# Mutating a nanobody against a Faecalibaculum rodentium tail assembly chaperone

The target is a tail assembly chaperone from Faecalibaculum rodentium: MELIINEHPYNFRFGVGFLKDIQGRYKETSGNLTVQIPAGFKYQLAGMLDGDITALADILLTANKTETKRITPTELYGYLDDENTDIDVLVAEVVDFLSRANACKSLTKQVLEGIEKAKEEAKRYEEMKANKN

The starting nanobody, numbered sequentially along its chain, is: QVQLVESGGGLVQAGDSLRLSCAASGRTSDIRTMGWFRQAPGKERERVASIWWKIGYTDYADSVKGRFTISRDNAKRTLYLQMNTLKPEDTAVYYCAALDEDKKLYWGQGTQVTVSS

The two are predicted to dock like this:
Amino acid sequence: MELIINEHPYNFRFGVGFLKDIQGRYKETSGNLTVQIPAGFKYQLAGMLDGDITALADILLTANKTETKRITPTELYGYLDDENTDIDVLVAEVVDFLSRANACKSLTKQVLEGIEKAKEEAKRYEEMKANKN
Amino acid sequence: QVQLVESGGGLVQAGDSLRLSCAASGRTSDIRTMGWFRQAPGKERERVASIWWKIGYTDYADSVKGRFTISRDNAKRTLYLQMNTLKPEDTAVYYCAALDEDKKLYWGQGTQVTVSS
């Protein structure tokens, strides 16, 4: 996947190196408590699809780490903050590449199917509530 | 600020089912993700299940897959955990958690679940 950012081409590769890197744990704390939260591929993909732009940024930075021309977090954040950047188009492009990548396509399919199942369950629940009243 | 209140815990026998509830109040419109965690005596608090609030995607710890179901009611601002085929190793204090768009993590006070053999 290629993006032109500040007139420089950057490459983003969703290969085995990407998947291995993004499977790392995140720790989040609430006061004195350390809690392990899953932060693997499925978590970040779900977050991106839920509208979390920071998940999109993490996916892109991680996919760029294996490439010869590195983008800085500052450059990428500036690109994502730019009002001329179409985030919905960018998310769709990332999903398309993840769906075709040998390393990621099975996991990507599982997340997309899980989201569709959740939409169907939500529709049935709302129909059930409306019919009971 | 987000306030979370769990209910539905209790003492049950192995093989029984139990349903936990978590009522969310305050600035709930900023909630991005909710989940259930549990903590057994002498152990670290561990994630049980998560749900992304808008898209409804769910994820489970391996130890509970196929037995537990996380769900939500957006109108009531309520999170549920349906726990089927309970085992003694499921004995813990169960905590509701919410993560807002600023990555702040909010906790309920917990509800005790005890599963006897």

Nothing here is measured: the structures are computed, and every verdict on binding is a prediction drawn from the modeled interface.

1. Introduced into the binder, I55W+K103N lowers the predicted affinity. In the parent sequence, I55 of CDR2 rests against target A46, L49, D50 and I115, and its backbone hydrogen-bonds to D50. The bulkier tryptophan reaches target K119 but gives up A46 and that bond. In CDR3, N103 keeps the lysine's hydrogen bond to target T54 but, being neutral, loses the salt bridge to target D52. Elsewhere, binder L105 picks up target E28, while binder D73 loses its hydrogen bond to target Y125 and binder W107 leaves target L33. Either mutation could be responsible.

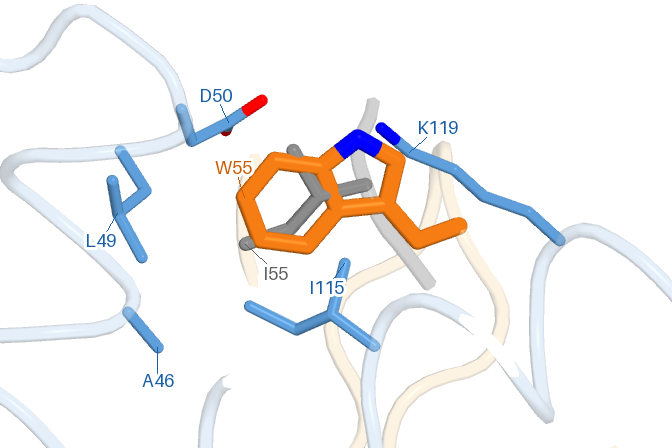
The I55W site with target A46, L49, D50, I115 and K119, showing the old side chain in gray, the new one in orange and target residues in blue. Here and below, any dashes link polar atoms that lie close in one sampled model; only those that persist from model to model count as bonds in the text.

2. For W52V+Y57L, the prediction is much weaker binding. Both mutations remove aromatic rings from CDR2. In the parent sequence, W52 covers target Y43, A46 and D50, while Y57 lies across target A46, V111, G114 and I115. Valine and leucine are still hydrophobic but offer no broad, flat face. The candidate has no reliable binding pose, so we cannot read new contacts from it.

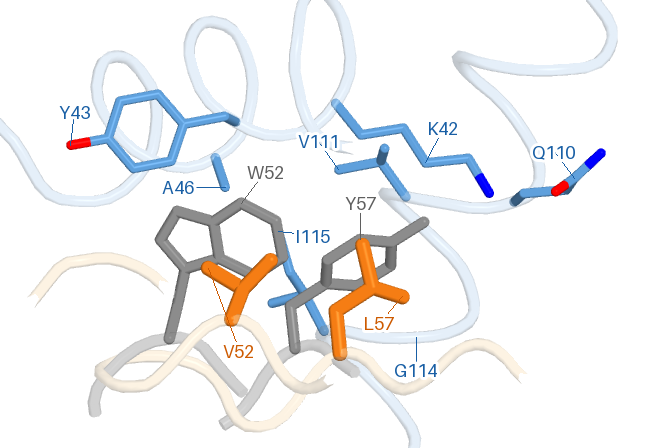
W52V+Y57L with target Y43, A46, V111, G114 and I115.

3. There is reason to expect that W52V alone makes binding far weaker. The model cannot place this nanobody with confidence even with Y57 intact, so the valine is enough to account for the previous result. A short, branched side chain probably cannot span the helical surface from target Y43 to D50 as the indole does.

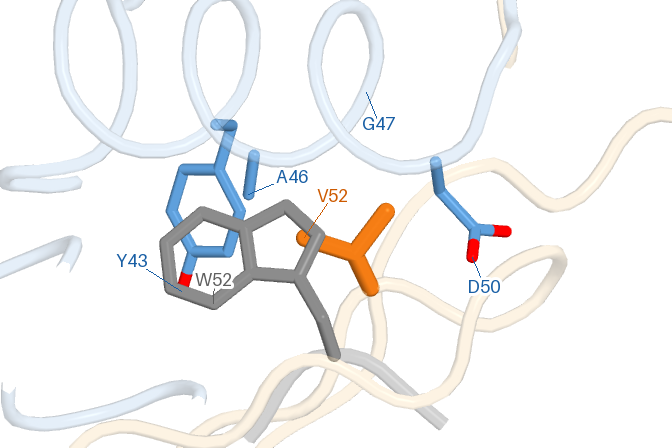
W52V with target Y43, A46, G47 and D50.

4. In silico, the affinity of Y57A+L99I falls far below that of the parent sequence, and the pose becomes uncertain. Alanine removes the ring that links target A46 to the helix carrying V111, G114 and I115. Binder L99, in CDR3, has no consistent contact with the target to begin with. The lost ring is the likelier cause, although an effect of isoleucine on the CDR3 conformation cannot be excluded.

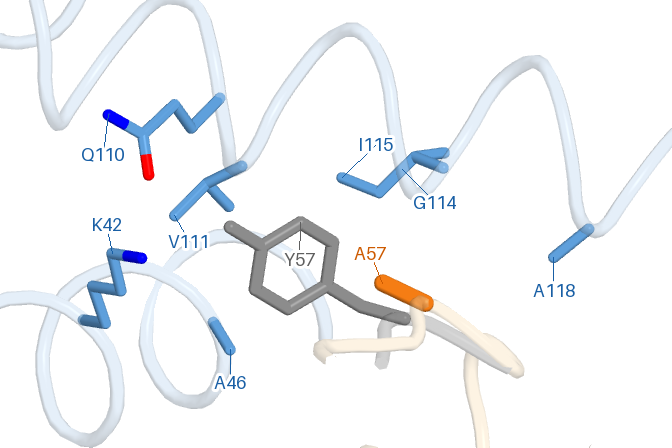
Y57A with target A46, V111, G114 and I115.

5. With W52Q, the binder is predicted to hold the target much more loosely. Glutamine is longer than valine and could in principle hydrogen-bond to target Y43 or D50, yet no dependable complex emerges. A flexible amide seems a poor substitute for a rigid ring over the small, nonpolar target A46.

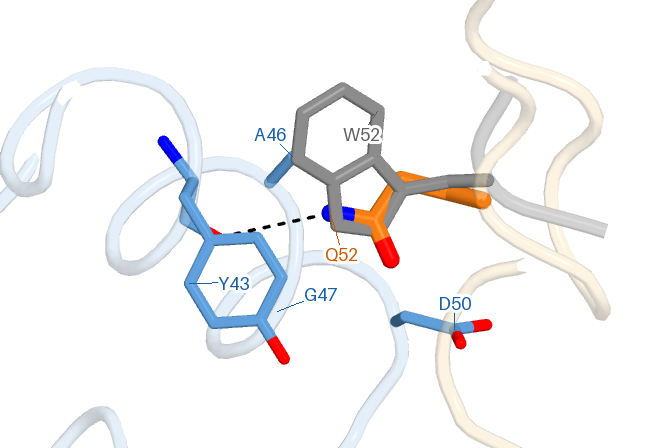
W52Q with target Y43, A46, G47 and D50.

6. W52L+K54I gives a severely compromised predicted affinity, again without a trustworthy pose. Binder K54, in CDR2, hydrogen-bonds to target D50 through its backbone. Isoleucine could keep that bond in principle, but it removes a positive charge near the aspartate and may alter the turn. The mutations cannot be separated, though the leucine result fits the idea that position 52 needs a ring.

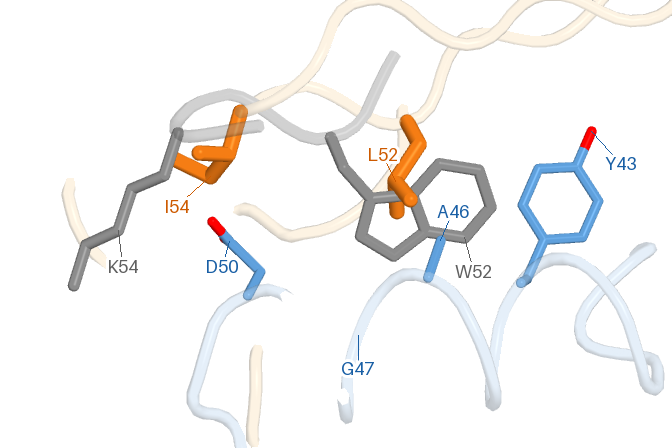
W52L+K54I with target Y43, A46, G47 and D50.

7. The prediction for Y57Q is a large drop in binding. The model no longer settles on a pose, and this time position 57 is the only change. The tyrosine's partners, target A46, V111, G114 and I115, are all nonpolar. Glycine has no side chain, so a ring can lie close against the helix there, whereas glutamine would probably cover less surface and bury an unpaired amide.

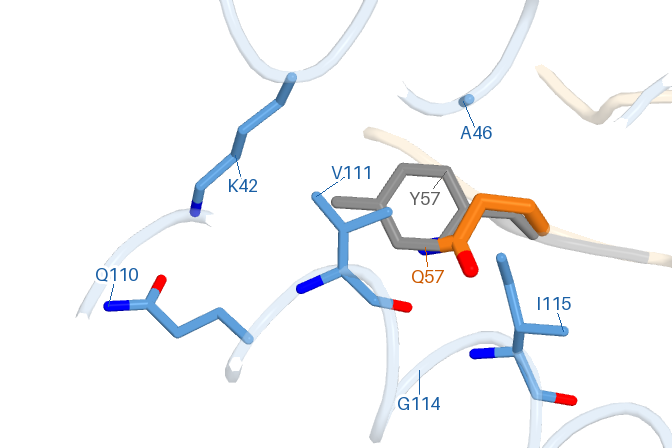
Y57Q laid onto the pose of the parent sequence, with target A46, V111, G114 and I115.

8. We can expect Y57T to make binding much weaker. Threonine retains a hydroxyl, but on a side chain probably too short to bridge target A46 and the V111 to I115 stretch. The placement of the nanobody is unreliable, consistent with the tyrosine's size and shape mattering.

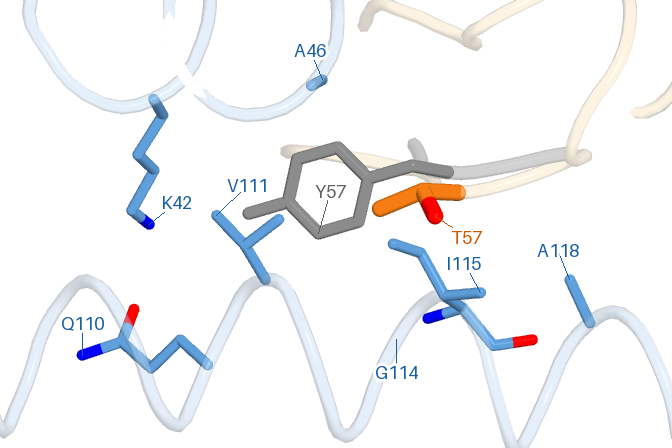
Y57T with target A46, V111, G114 and I115.

9. The computed affinity of K103S declines relative to the parent sequence. Serine makes no lasting contact, so both the salt bridge to target D52 and the hydrogen bond to target T54 disappear. The hydrogen bonds from the binder's I55 backbone to target D50 and from binder D73 to target Y125 go too. As with the earlier asparagine, the side chain is shorter and uncharged, which suggests that lysine's reach and charge help seat the binder.

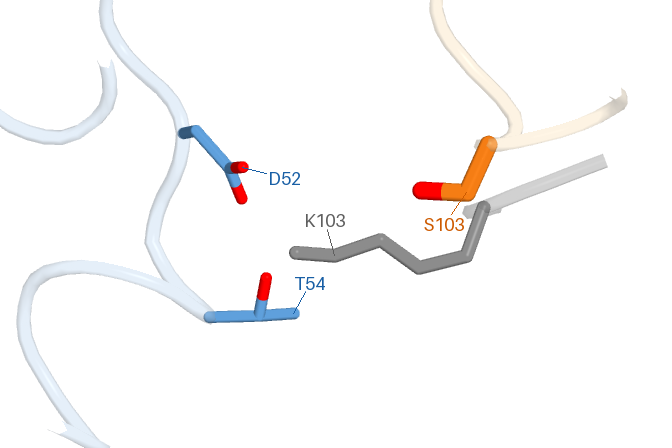
K103S with target D52 and T54.

10. R32K+Y57D is predicted to bind the target far more loosely, with no convincing pose. In the parent sequence, R32 of CDR1 leans on target D52, and lysine at least preserves its charge. Aspartate at 57 is the more drastic change, since it would put a carboxylate against the nonpolar patch around target V111 and I115. I suspect the aspartate, though this pair does not isolate it.

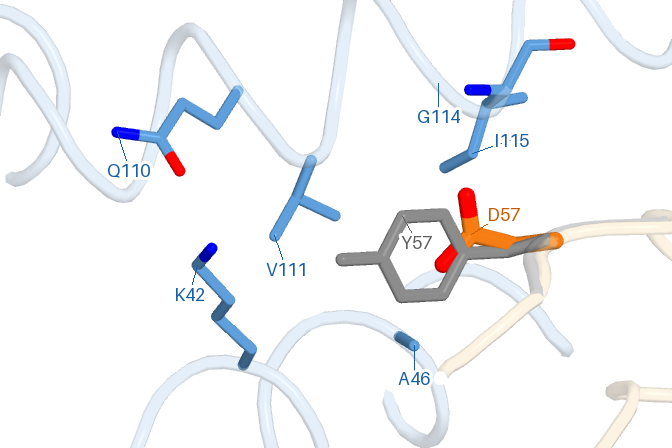
Y57D laid onto the pose of the parent sequence, with target A46, V111, G114 and I115.

11. Introducing R32Y+Y57F sharply lowers the predicted affinity and leaves the pose undetermined. Phenylalanine keeps the ring at 57 and drops only the hydroxyl, while tyrosine at 32 removes a positive charge beside target D52. The parent's contacts include no hydrogen bond from Y57, so they do not explain a need for its hydroxyl. The loss could come from either position.

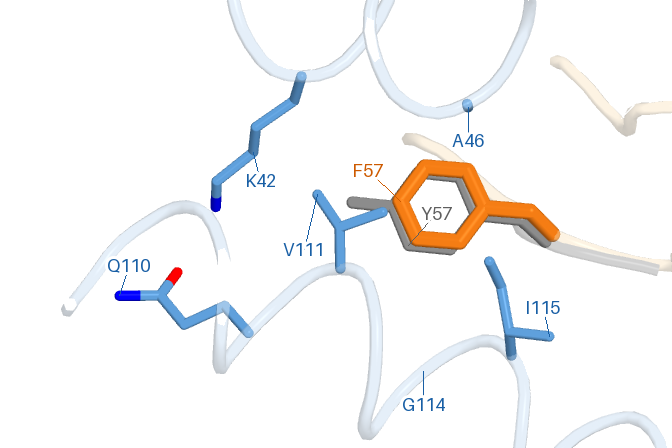
Y57F laid onto the pose of the parent sequence, with target A46, V111, G114 and I115.

12. For I55T, the prediction is enhanced binding. Threonine gives up the isoleucine's packing against target A46 and L49 but still touches D50 and I115. It keeps the backbone hydrogen bond to D50 and adds a side-chain one. A compact residue that pairs with the carboxylate apparently suits this spot better than extra hydrophobic bulk, which also fits the earlier tryptophan candidate. I55T is carried forward in the parent sequence.

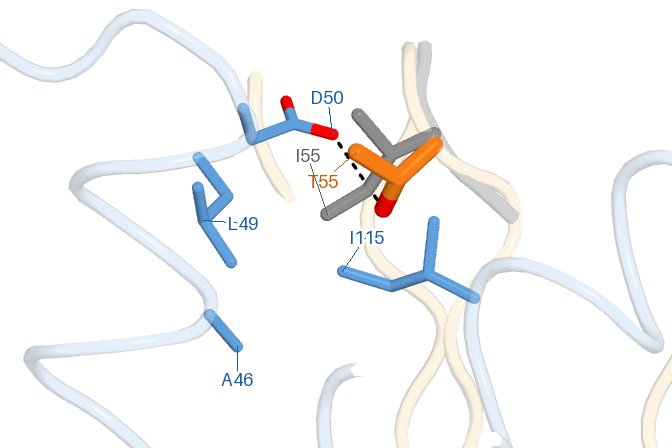
I55T with target A46, L49, D50 and I115.

13. There is reason to expect that W52Y makes binding weaker than in the new parent sequence. The loss is milder than with the nonaromatic replacements, and the pose holds. Tyrosine packs against target A46, G47 and D50, and trades the tryptophan's packing on Y43 for a hydrogen bond to that residue's backbone. The bond may not repay the cost of burying a hydroxyl, though the contacts alone do not settle this.

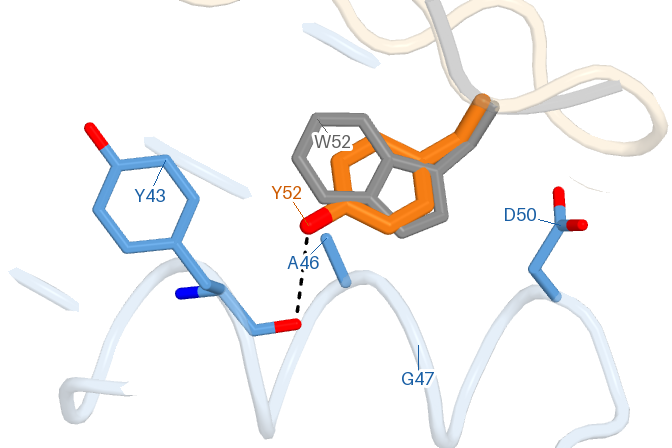
W52Y with target Y43, A46, G47 and D50.

14. In silico, Y57M+D59I has a much lower affinity than the parent sequence, and no credible pose. Methionine is hydrophobic but flexible, and lacks the flat face that tyrosine lays over target G114. Binder D59, also in CDR2, both touches and hydrogen-bonds to target Y43 in the current parent, and isoleucine cannot make that bond. Both changes may contribute.

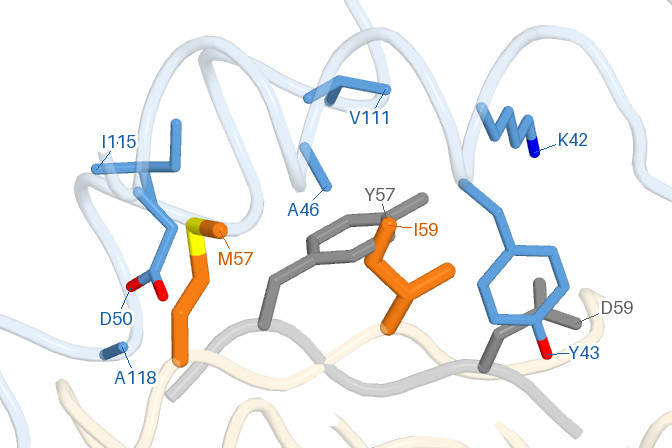
Y57M+D59I with target Y43, A46, V111 and I115.

15. With L105I, the binder is predicted to hold the target about as tightly as the parent sequence does. The CDR3 leucine touches target T29 and I37, while isoleucine keeps only T29. Binder R47 and D59 also lose their hydrogen bonds to target Y43, and D59 no longer packs against it. These contacts seem to count for little here, and the mutation is not kept.

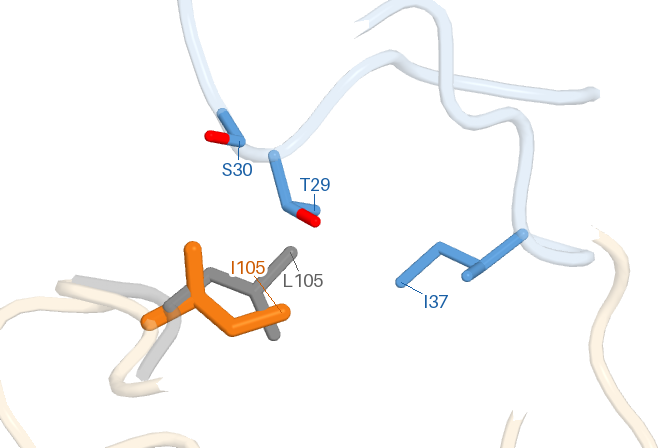
L105I with target T29, S30 and I37.

16. Introduced together, W52F+K104N improves the predicted affinity. Phenylalanine keeps the contacts with target Y43, A46 and D50 and adds G47, presumably lying close to the helix with no hydroxyl to bury. Binder S50 now touches and hydrogen-bonds to target Y43, while the bonds to it from binder R47 and D59 lapse, as does the contact of framework F37 with target I37. Neither lysine nor asparagine at CDR3 position 104 engages the target consistently. That points toward F52, but neither mutation is tested alone. Both join the parent sequence.

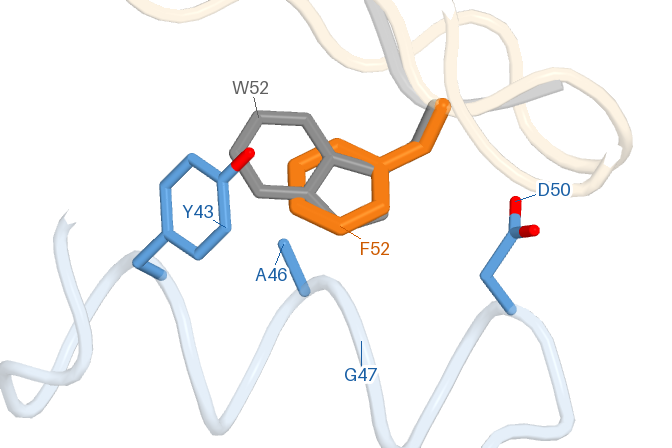
W52F with target Y43, A46, G47 and D50.

17. The prediction for T33Y+Y57A is greatly reduced binding, and the model finds no firm placement. Binder T33, in CDR1, only grazes target Y43. A tyrosine there evidently does not make up for stripping the ring off target A46, V111, G114 and I115, and it may add crowding of its own.

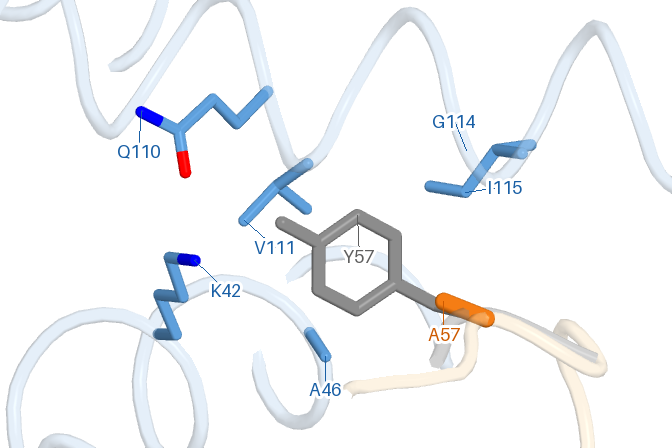
Y57A with target A46, V111, G114 and I115.

18. We can expect D59Y to make binding far weaker. The tyrosine keeps the aspartate's contact with target Y43 and adds K42. Binder F37 gains target I37 and binder R47 gains Y43, but framework F37 and R45 both leave target V35, and R45 also leaves L33. Binder K65 ends up near the like-charged target K42. The larger, neutral residue probably shifts the nanobody, disturbing framework packing while removing a negative charge that could offset those lysines. The mutation is not kept.

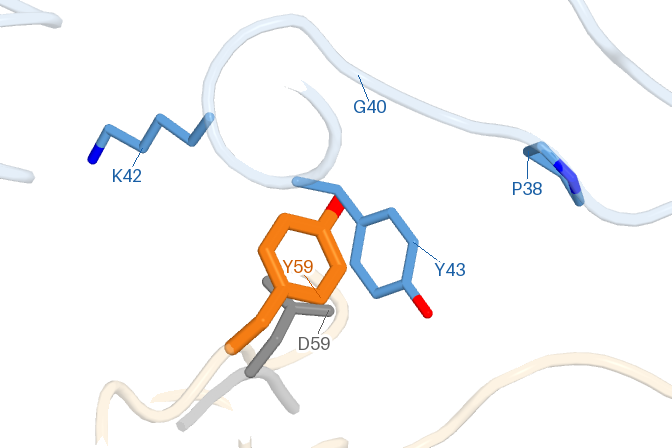
D59Y with target P38, G40, K42 and Y43.

The best design overall carries W52F+I55T+K104N. It has a confidently modeled interface and is predicted to bind far better than the starting nanobody.

Its sequence is: QVQLVESGGGLVQAGDSLRLSCAASGRTSDIRTMGWFRQAPGKERERVASIFWKTGYTDYADSVKGRFTISRDNAKRTLYLQMNTLKPEDTAVYYCAALDEDKNLYWGQGTQVTVSS

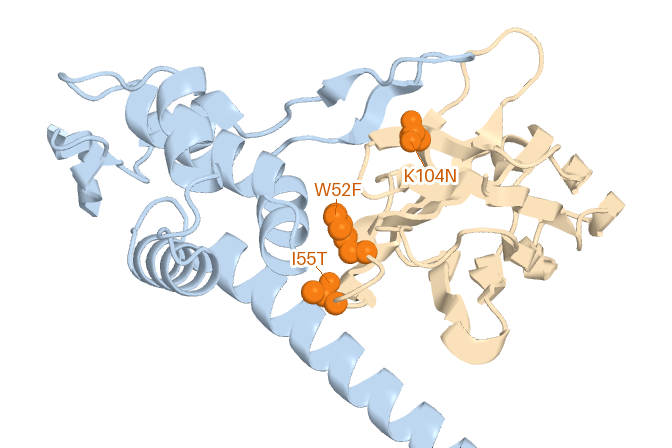
The whole final complex, with the target in pale blue, the binder in pale orange and the side chains that differ from the start as orange spheres.

The predictions favor a binder that lays aromatic CDR2 side chains on the target's helices. Position 52 needs a ring over target Y43, A46, G47 and D50. Phenylalanine appears in the best design, tryptophan serves well and tyrosine less well. Position 57 favors tyrosine against target A46, V111, G114 and I115. Every candidate that replaces it fares far worse, although only glutamine and threonine are tested alone.

Around those rings, the predictions favor polar partners for the target's aspartates. Target D50 takes backbone hydrogen bonds from binder K54 and T55, along with the small T55 hydroxyl, and target D52 pairs with the long, positive K103. Binder S50 hydrogen-bonds to target Y43, with D59 alongside. Further out, framework F37, R45, R47 and W107 cover target L33, V35 and P38, and binder D73 meets target Y125, though none of these binder positions is mutated. Position 105 accepts leucine or isoleucine.

The changes to avoid, by these predictions, are nonaromatic residues at 52, small or polar replacements at 57, short neutral residues at 103, and a bulky ring at 59 or, less certainly, at 55.